Scientist: The target is a DUF3572 family protein from Phaeovulum, possibly just one domain of it: MRIGQDTAEDLAASATIWLAGDPEIAGGFLSATGLAPEDLAQVAGDRGFLLAVLDYLLQRDDWVLAFARDQGIDPALPMLARQVLAGRAGMNWT

The starting antibody Fv, numbered sequentially along each chain, is: VH: EVQLVESGGGLVQPGGSLRLSCAASGFTISGYSMHWVRQAPGKGLEWVASIFLPWGVPSYADSVKGRFTISADTSKNTAYLQMNSLRAEDTAVYYCARENRSGYRYKYINRLDYWGQGTLVTVSS VL: DIQMTQSPSSLSASVGDRVTITCRASQSIKNRLAWYQQKPGSAPSLLIYSASTLQSGVPSRFSGSRSGTDFTLTISSLQPEDFATYYCQQSQLLGPWTFGQGTKVEIK

Structure prediction before any mutation:
């Protein structure tokens, strides 16, 4: 299964909204990243923010499965999206 | 059944302040983003501000940053726009709109699906 | 900020004409483009979202398309109720949104 950059970004955007829909999960994300709510509008949509969202989602298999069910997608797609967004930064370059 | 009703518009002098309200009914604003969009007389639409209510995250157009503050009171199902240091170029009809979001399969979708009737703000000496 | 350049600023057309309006983004916005219709004295209403998806209740004579950063609204056979001003709009996840300048469609 292959996905392009635009699809990976859209999956991460959807994951952002999914996390935000549960106050406990959303609070955990903000705590784990150290992001203040007032800073989010400036960074949301940036590759680094979207990577952080996917990395957070991927910490829990039950979250990945619930997100995939809600989206109607293969549960393998969040990890693939993370790898696409990581690109050169997520690879071991010399 | 979804309705948005703006209020609080009026005549104000330059440098003055005004607070707009957007009362929502037919849905609960707490899971949405609420937007303000303005239209100067005879001109096009200009996006002003939004607030993503699950996280309380505001965003602003450059033309209003530092002068306008968007907020909401979810217990009153109402969004607000506090407008300070008003200028003549802020004269416009101010619309409130709801951002509907959906994520399905490989897509993230957002759009302004419901709008209020607008409230007129006039900044004049 | 992302700029949306809409053209033409106005056009005159007759009932039955095919009308095309374009909007160009200053950078990639993927499919995050919507079209709105506004009649005088009324709030705007949503026609198309995600570049090409019709909002519920919108007649099939309206269509949208994308080629890179160029977006097109087409009305295949203009009706009397279609004389209005049309706006494109780009959206962001949490960041700033931008409207095009608008296109006024007038009776010829």
């Amino acid at each position: 299964m292959r996905i392009g950059q635009d699809t990976a970004e859209d999956l991460a955007a959807s994951a952002t909204i999914w996390l935000a829909g549960d106050p406990e999960i959303a609070g955990g994300f903000l705590s784990a990243t150290g992001l203040a709510p007032e800073d989010l509008a400036q960074v949301a949509g940036d590759r680094g923010f979207l990577l952080a969202v996917l990395d957070y989602l991927l910490q829990r298999d039950d979250w990945v499965l619930a997100f995939a069910r809600d989206q109607g997608i293969d549960p393998a797609l969040p990890m693939l999206a993370r790898q696409v967004l990581a690109g050169r930064a997520g690879m071991n370059w010399t | 059944e979804v309705q948005l009703v703006e209020s609080g518009g009026g005549l104000v002098q330059p440098g003055g302040s005004l607070r707009l309200s957007c009362a929502a009914s037919g849905f609960t604003i707490s899971g949405y983003s609420m937007h303000w969009v303005r239209q100067a007389p005879g001109k096009g639409l200009e996006w002003v501000a939004s607030i993503f209510l699950p996280w309380g995250v505001p965003s602003y157009a450059d033309s209003v940053k530092g002068r306008f503050t968007i907020s909401a009171d979810t217990s009153k199902n109402t969004a607000y726009l506090q407008m300070n240091s008003l200028r003549a170029e802020d004269t416009a009809v101010y619309y409130c709109a709801r951002e509907n979001r959906s994520g399905y399969r490989y897509k993230y979708i957002n759009r302004l699906d419901y709008w209020g009737q607008g409230t007129l703000v006039t900044v004049s000496s | 900020d992302i700029q949306m350049t809409q053209s033409p600023s106005s056009l005159s057309a007759s009932v039955g004409d095919r009308v095309t309006i374009t909007c160009r983004a200053s950078q990639s916005i993927k499919n995050r483009l919507a079209w709105y219709q506004q009649k005088p004295g009324s709030a705007p209403s949503l026609l198309i979202y995600s570049a090409s998806t019709l909002q519920s209740g919108v007649p099939s004579r309206f269509s949208g398309s994308r080629s890179g950063t160029d977006f097109t609204l087409t009305i295949s056979s203009l009706q009397p109720e279609d004389f209005a001003t049309y706006y494109c709009q780009q959206s962001q996840l949490l960041g700033p949104w931008t409207f095009g300048q608008g296109t006024k469609v007038e009776i010829k």

Colleague: All structures and binding outcomes here are computed predictions, not laboratory measurements.

Scientist: The first trial puts tyrosine in place of VL Arg32, which forms a salt bridge with the target's Asp10. Before I order it, is it predicted to hurt binding?

Colleague: Yes, predicted binding suffers. Tyrosine hydrogen-bonds to Asp10 and rests against it, but that probably doesn't repay the lost charge pairing. The starting design stays as our template, the best so far.

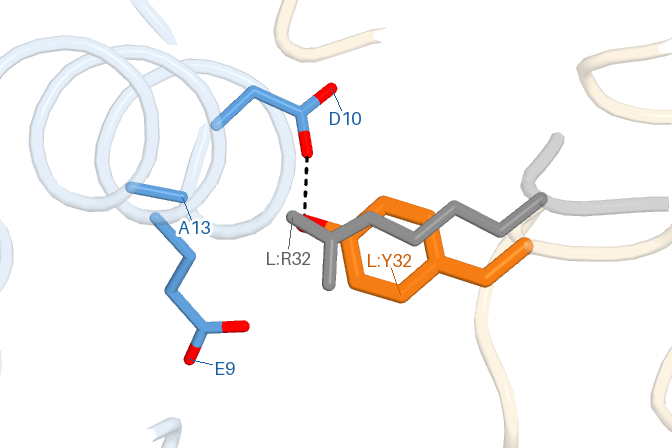
Tyrosine in place of VL Arg32 near the target's Glu9, Asp10 and Ala13, with the old side chain gray, the new orange and the target blue. Here and below, any dashes link polar atoms that lie close in one sampled model; the discussion ignores those that don't recur across predictions.

Scientist: VH Arg105 hydrogen-bonds to the backbone of the target's Gln71 and Gly72, while VL Gly95 grazes its Ala41. How would tyrosine in place of Arg105, with serine in place of Gly95, change the interaction?

Colleague: It is predicted to weaken it greatly. No reliable binding arrangement emerges. Lost hydrogen bonds or lost glycine flexibility could be responsible.

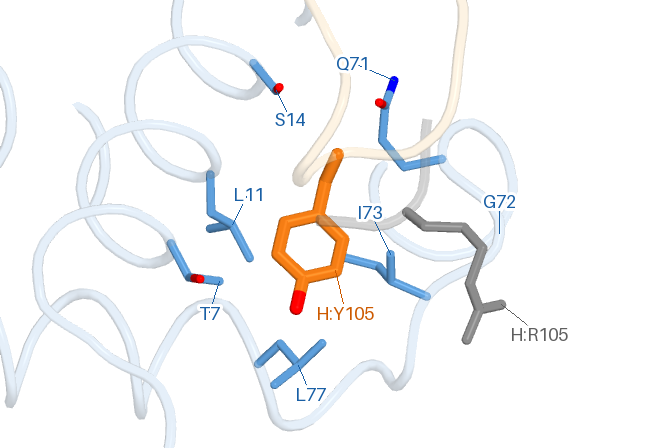
Tyrosine in place of VH Arg105, with the target's Gln71, Gly72 and Ile73.

Scientist: Next come valine in place of VH Phe52, arginine in place of VH Tyr108 and methionine in place of VL Gly95. Phe52 lies against the target's Ile17 and Ala20, and Tyr108 covers its Asp10, Ala13, Ser14 and Ile17. Would these be expected to raise or lower binding?

Colleague: Lower it sharply, the prediction says. The Fv's placement becomes uncertain. Removing two rings from a largely nonpolar helix face is a plausible cause, though methionine may contribute.

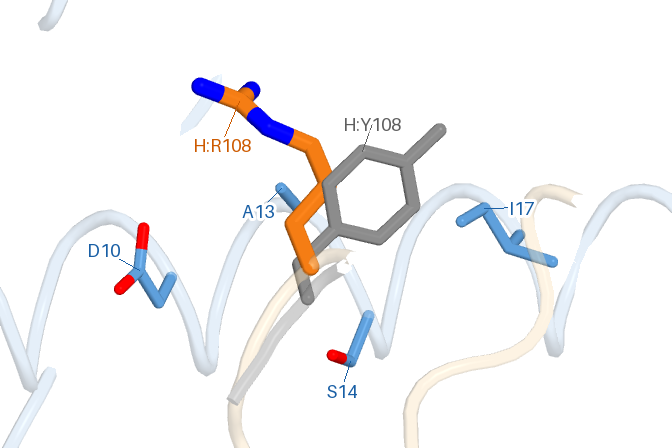
Arginine in place of VH Tyr108, with the target's Asp10, Ala13, Ser14 and Ile17.

Scientist: VH Pro54 touches the target's Ala20. With alanine in its place, is the Fv expected to bind less well?

Colleague: Yes, weaker binding is predicted. Alanine still touches Ala20, so the contacts don't explain it. Proline may hold the loop in a useful shape.

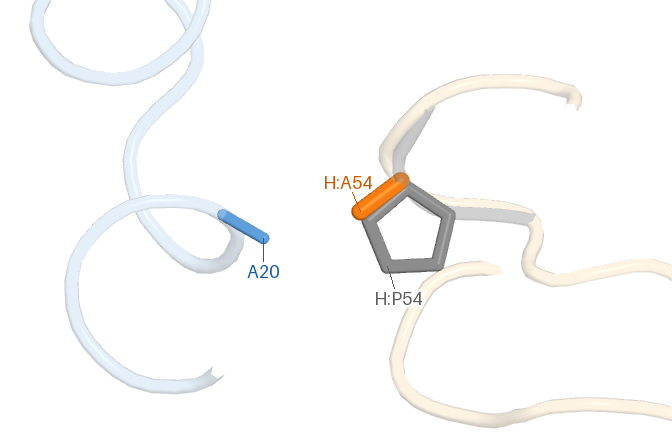
Alanine in place of VH Pro54, beside the target's Ala20.

Scientist: Take leucine in place of VH Arg101, and serine in place of both VH Tyr106 and Tyr108. Arg101 meets the target's Ile17, and Tyr106 its Thr7, Ile73 and Leu77. Is predicted binding weaker or stronger?

Colleague: Much weaker in the prediction, with no dependable model of the complex. Small, polar serines probably cannot cover the surface the rings did, although no substitution is isolated.

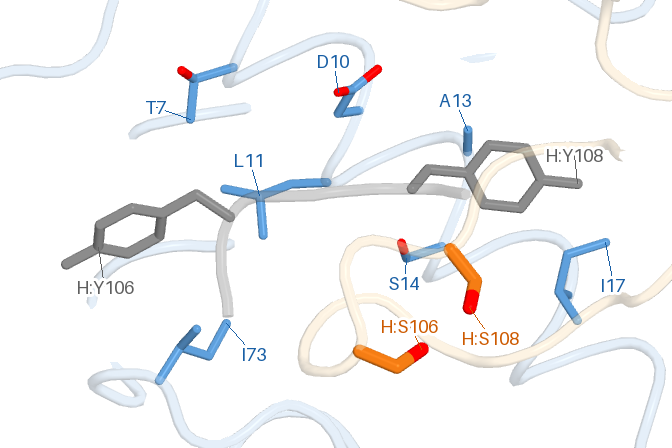
Serine in place of VH Tyr106 and Tyr108, overlaid on the earlier pose near the target's Thr7, Ala13, Ile17 and Ile73.

Scientist: VH Tyr104 brushes the target's Gln71, and VL Leu93 sits against its Ala13, Thr16 and Ile17. With valine in place of Tyr104, leucine in place of VH Tyr106 and arginine in place of Leu93, is the Fv expected to hold on as well?

Colleague: No, it is predicted to hold on far less well, and its position is unresolved. Arginine brings charge to a mostly nonpolar patch, but losing either tyrosine could also matter.

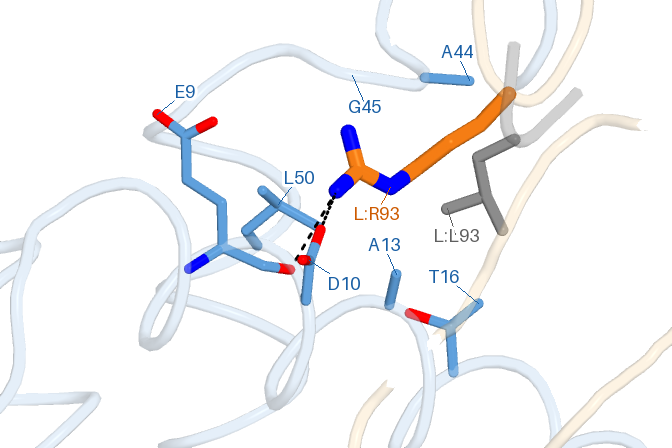
Arginine in place of VL Leu93, with the target's Ala13, Thr16 and Ala44.

Scientist: Now VL gets arginine in place of Lys30, alanine in place of Arg32 and tyrosine in place of Leu94. Lys30 touches the target's Asp6 and pairs with its Glu9, while Leu94 touches its Ala44. Does this hurt predicted binding?

Colleague: Yes, predicted binding suffers badly, and no convincing complex forms. Alanine cannot pair with the target's Asp10, and the other two bulkier side chains may fit poorly.

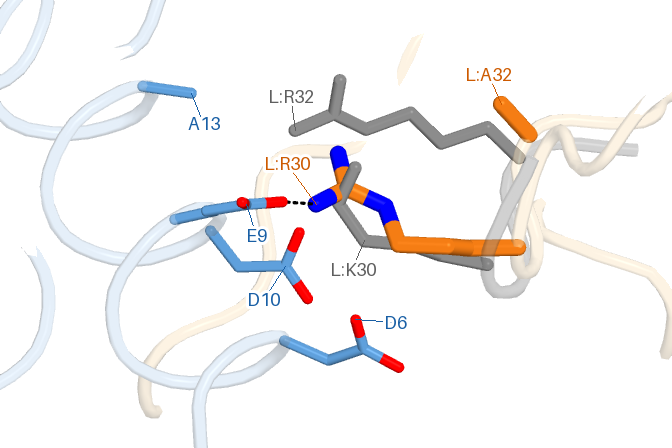
Arginine in place of VL Lys30 and alanine in place of VL Arg32, near the target's Asp6, Glu9 and Asp10.

Scientist: VH Val57 contacts the target's Pro37, Leu40 and Ala41. How would alanine in its place, plus tyrosine in place of VL Arg32 again, change the interaction?

Colleague: It is predicted to strengthen it, so this becomes the template. Tyr32 meets the target's Asp10 as before, and Ala57 keeps only Leu40. VH Trp55 gains the target's Leu30 and a hydrogen bond to its Ala26 backbone, and VL Leu93 reaches its Ala44. Since Tyr32 alone fares worse, alanine appears to make the difference, perhaps by letting Trp55 settle closer.

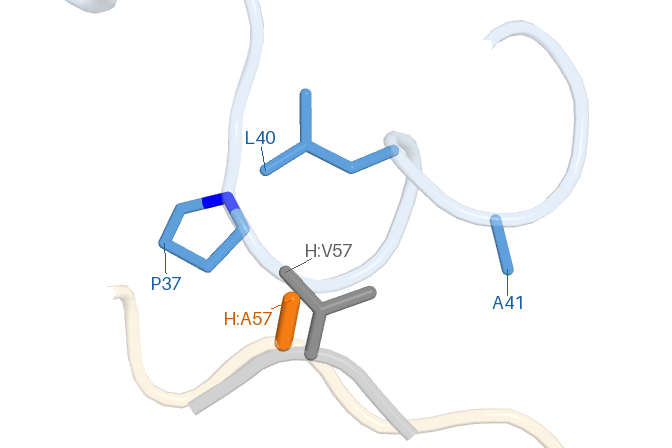
Alanine in place of VH Val57, with the target's Pro37, Leu40 and Ala41.

Scientist: Relative to that template, would asparagine in place of VL Tyr32 and glycine in place of VL Leu93, both contact residues, be expected to raise or lower binding?

Colleague: Lower it greatly, as modelled. Neither replacement keeps a lasting contact, probably because both are too short, and VH Tyr108 loses the target's Asp10. New contacts with the target's Leu11 and Ala41 apparently don't compensate.

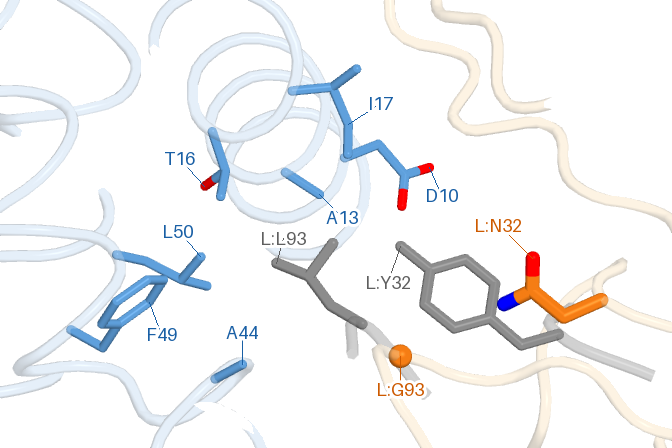
Asparagine in place of VL Tyr32 and glycine in place of VL Leu93, near the target's Asp10, Ala13, Thr16 and Ile17.

Scientist: Back at VH Pro54, against the target's Ala20, is poorer binding expected with isoleucine in its place?

Colleague: Yes, far weaker binding is predicted, with no trustworthy placement. As with alanine, the loop loses proline's constraint, and the branched side chain may also crowd the target.

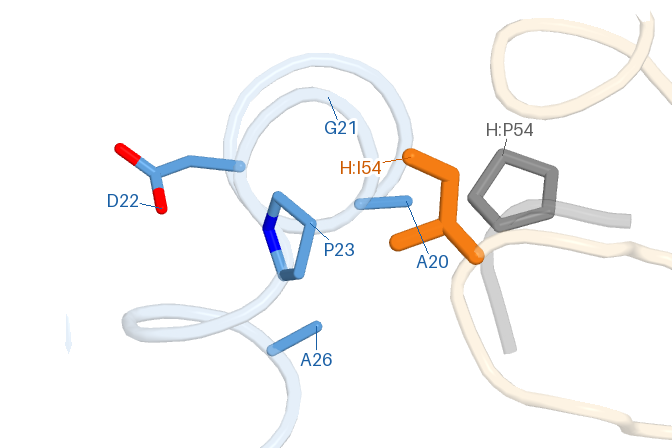
Isoleucine in place of VH Pro54, near the target's Ala20, Gly21 and Asp22.

Scientist: VH Pro58 rests on the target's Glu38. With lysine in its place, is the Fv predicted to bind weaker or stronger?

Colleague: Weaker, by the prediction. Lysine forms no salt bridge with Glu38 and only skims the target's Ala41, while VL Leu93 loses the target's Ile17. This proline may also support the loop's shape.

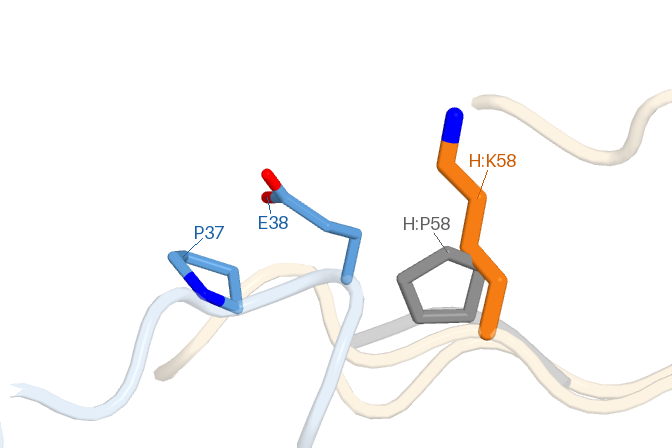
Lysine in place of VH Pro58, with the target's Pro37 and Glu38.

Scientist: Consider leucine in place of VH Phe52, threonine in place of VH Ala57 and isoleucine in place of VL Leu94, which now touches the target's Leu40 and Ala44. Does the modelled Fv hold on as well?

Colleague: No, far less well in the prediction. Thr57 adds contact with the target's Pro37, including a backbone hydrogen bond, and Ile94 adds its Ala41. But Leu52 hardly reaches Ile17 and Ala20, and some contacts elsewhere with Asp10 and Ala44 are lost. Gains at the edge may not offset a looser center.

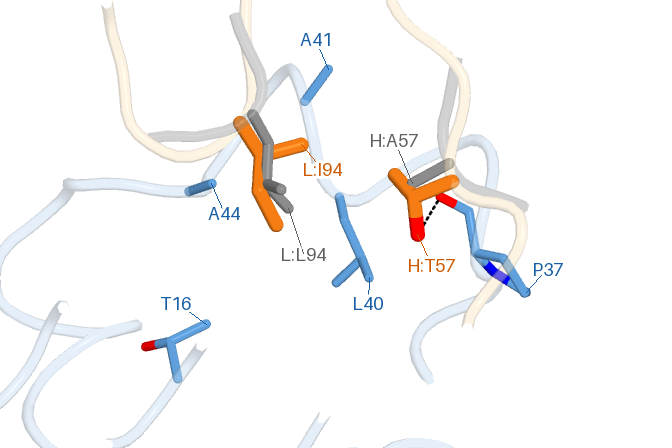
Threonine in place of VH Ala57 and isoleucine in place of VL Leu94, near the target's Pro37, Leu40, Ala41 and Ala44.

Scientist: What about tyrosine in place of VH Arg101, against the target's Ile17? Is it expected to hurt binding?

Colleague: No, it is predicted to help, and it joins the template. Tyrosine touches the same Ile17, and an uncharged ring probably suits that hydrophobic side chain better.

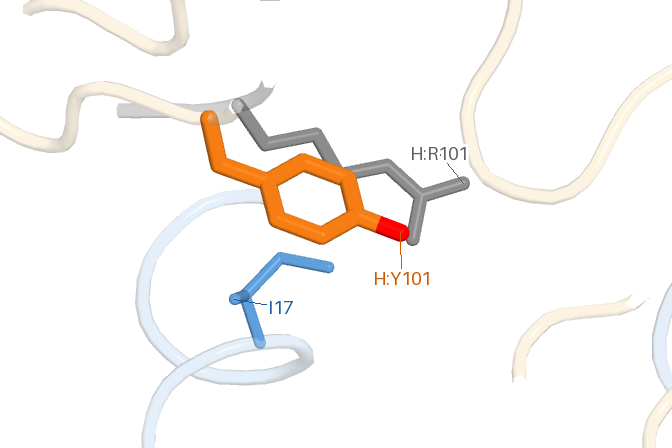
Tyrosine in place of VH Arg101, beside the target's Ile17.

Scientist: In VH, Ser102 has no stable contact, Lys107 makes a backbone hydrogen bond to the target's Ser14, and Tyr108 now covers its Asp10, Ala13 and Ile17. How would glycine in place of Ser102, glutamine in place of Lys107 and phenylalanine in place of Tyr108 change things?

Colleague: They are predicted to strengthen binding, and all three enter the template. Their contacts are unchanged, while VH Trp55 gains the target's Leu19. Tyr108's hydroxyl seems dispensable, but the gain can't be assigned to any one substitution.

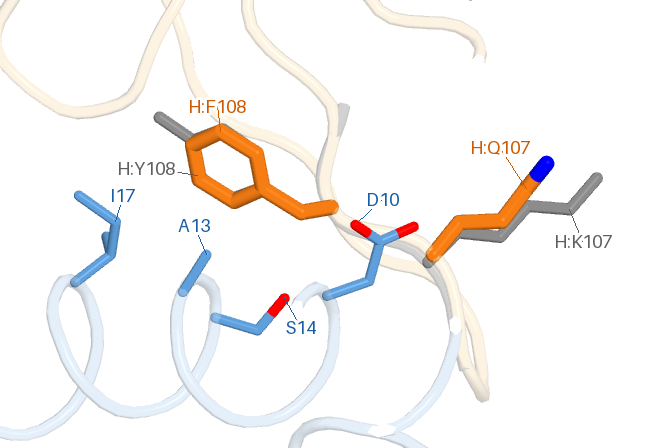
Glutamine in place of VH Lys107 and phenylalanine in place of VH Tyr108, with the target's Asp10, Ala13, Ser14 and Ile17.

Scientist: Would histidine in place of VH Phe52, with threonine in place of VH Tyr106, be expected to raise or lower binding? In the template, both rings still cover their original patches.

Colleague: They are predicted to lower it steeply, leaving the binding mode unclear. Both replacements are smaller and more polar, which probably suits the target's Ile17, Ile73 and Leu77 poorly.

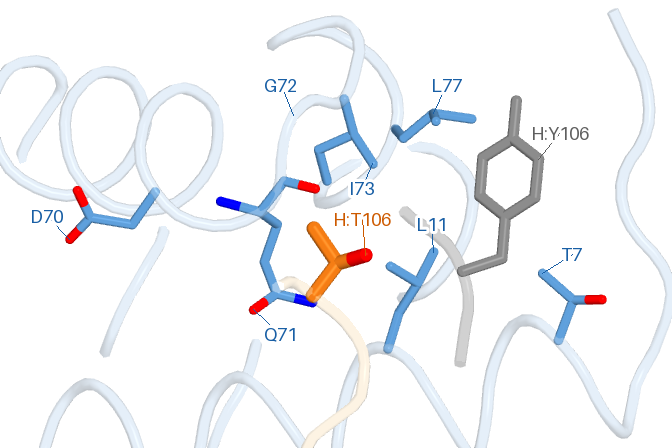
Threonine in place of VH Tyr106, overlaid on the earlier pose near the target's Thr7, Ile73 and Leu77.

Scientist: With lysine in place of VH Pro54, by the target's Ala20, and phenylalanine in place of VH Tyr104, at the edge of its Gln71, is poorer binding expected?

Colleague: Yes, much weaker binding is predicted, without a credible docked arrangement. Given the other Pro54 variants, losing proline is the likelier cause, though phenylalanine isn't cleared.

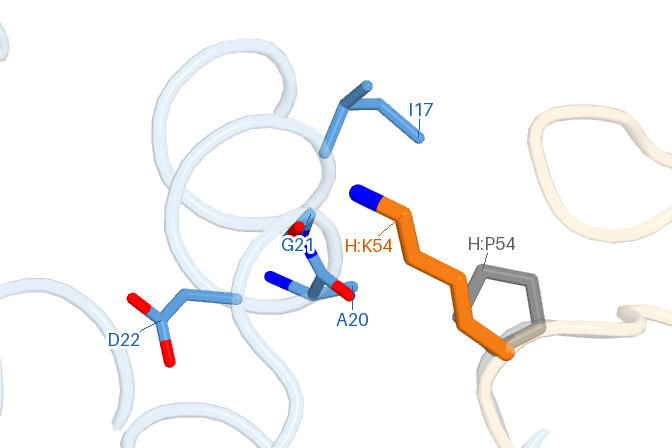
Lysine in place of VH Pro54, overlaid on the earlier pose near the target's Ala20, Gly21 and Asp22.

Scientist: Which design comes out best overall?

Colleague: The template carrying VH Ala57, Tyr101, Gly102, Gln107 and Phe108 with VL Tyr32. Its interface is modelled confidently, and it is predicted to bind far better than the start: VH: EVQLVESGGGLVQPGGSLRLSCAASGFTISGYSMHWVRQAPGKGLEWVASIFLPWGAPSYADSVKGRFTISADTSKNTAYLQMNSLRAEDTAVYYCARENYGGYRYQFINRLDYWGQGTLVTVSS VL: DIQMTQSPSSLSASVGDRVTITCRASQSIKNYLAWYQQKPGSAPSLLIYSASTLQSGVPSRFSGSRSGTDFTLTISSLQPEDFATYYCQQSQLLGPWTFGQGTKVEIK

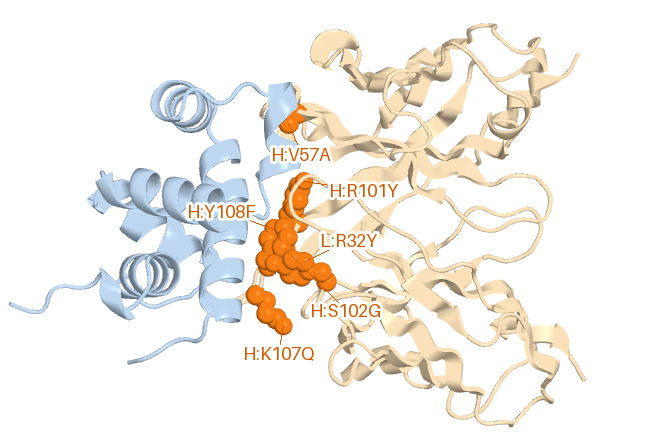
The final complex, with the target pale blue, the binder pale orange and side chains that differ from the start as orange spheres.

Scientist: So what does this target want from a binder?

Colleague: The predictions favor hydrophobic cover over the target's Ala13, Thr16, Ile17 and Ala20, from rings at VH 52, 101 and 108 and leucine at VL 93. VH Trp55, never varied, reaches toward the target's Phe29, Leu30 and Leu40, apparently best with prolines at VH 54 and 58 and a small alanine at 57.

They also favor keeping VH Tyr106 against the target's Ile73 and Leu77, and VH Arg105 hydrogen-bonded to its Gln71 and Gly72. The target's acidic Glu9 and Asp10 pair with VL Lys30, while VL Tyr32 hydrogen-bonds to Asp10 but succeeds only alongside VH Ala57.

They disfavor replacing either proline, shrinking the contact rings or putting charge on the nonpolar helix face, although the last two lessons rest largely on combined substitutions.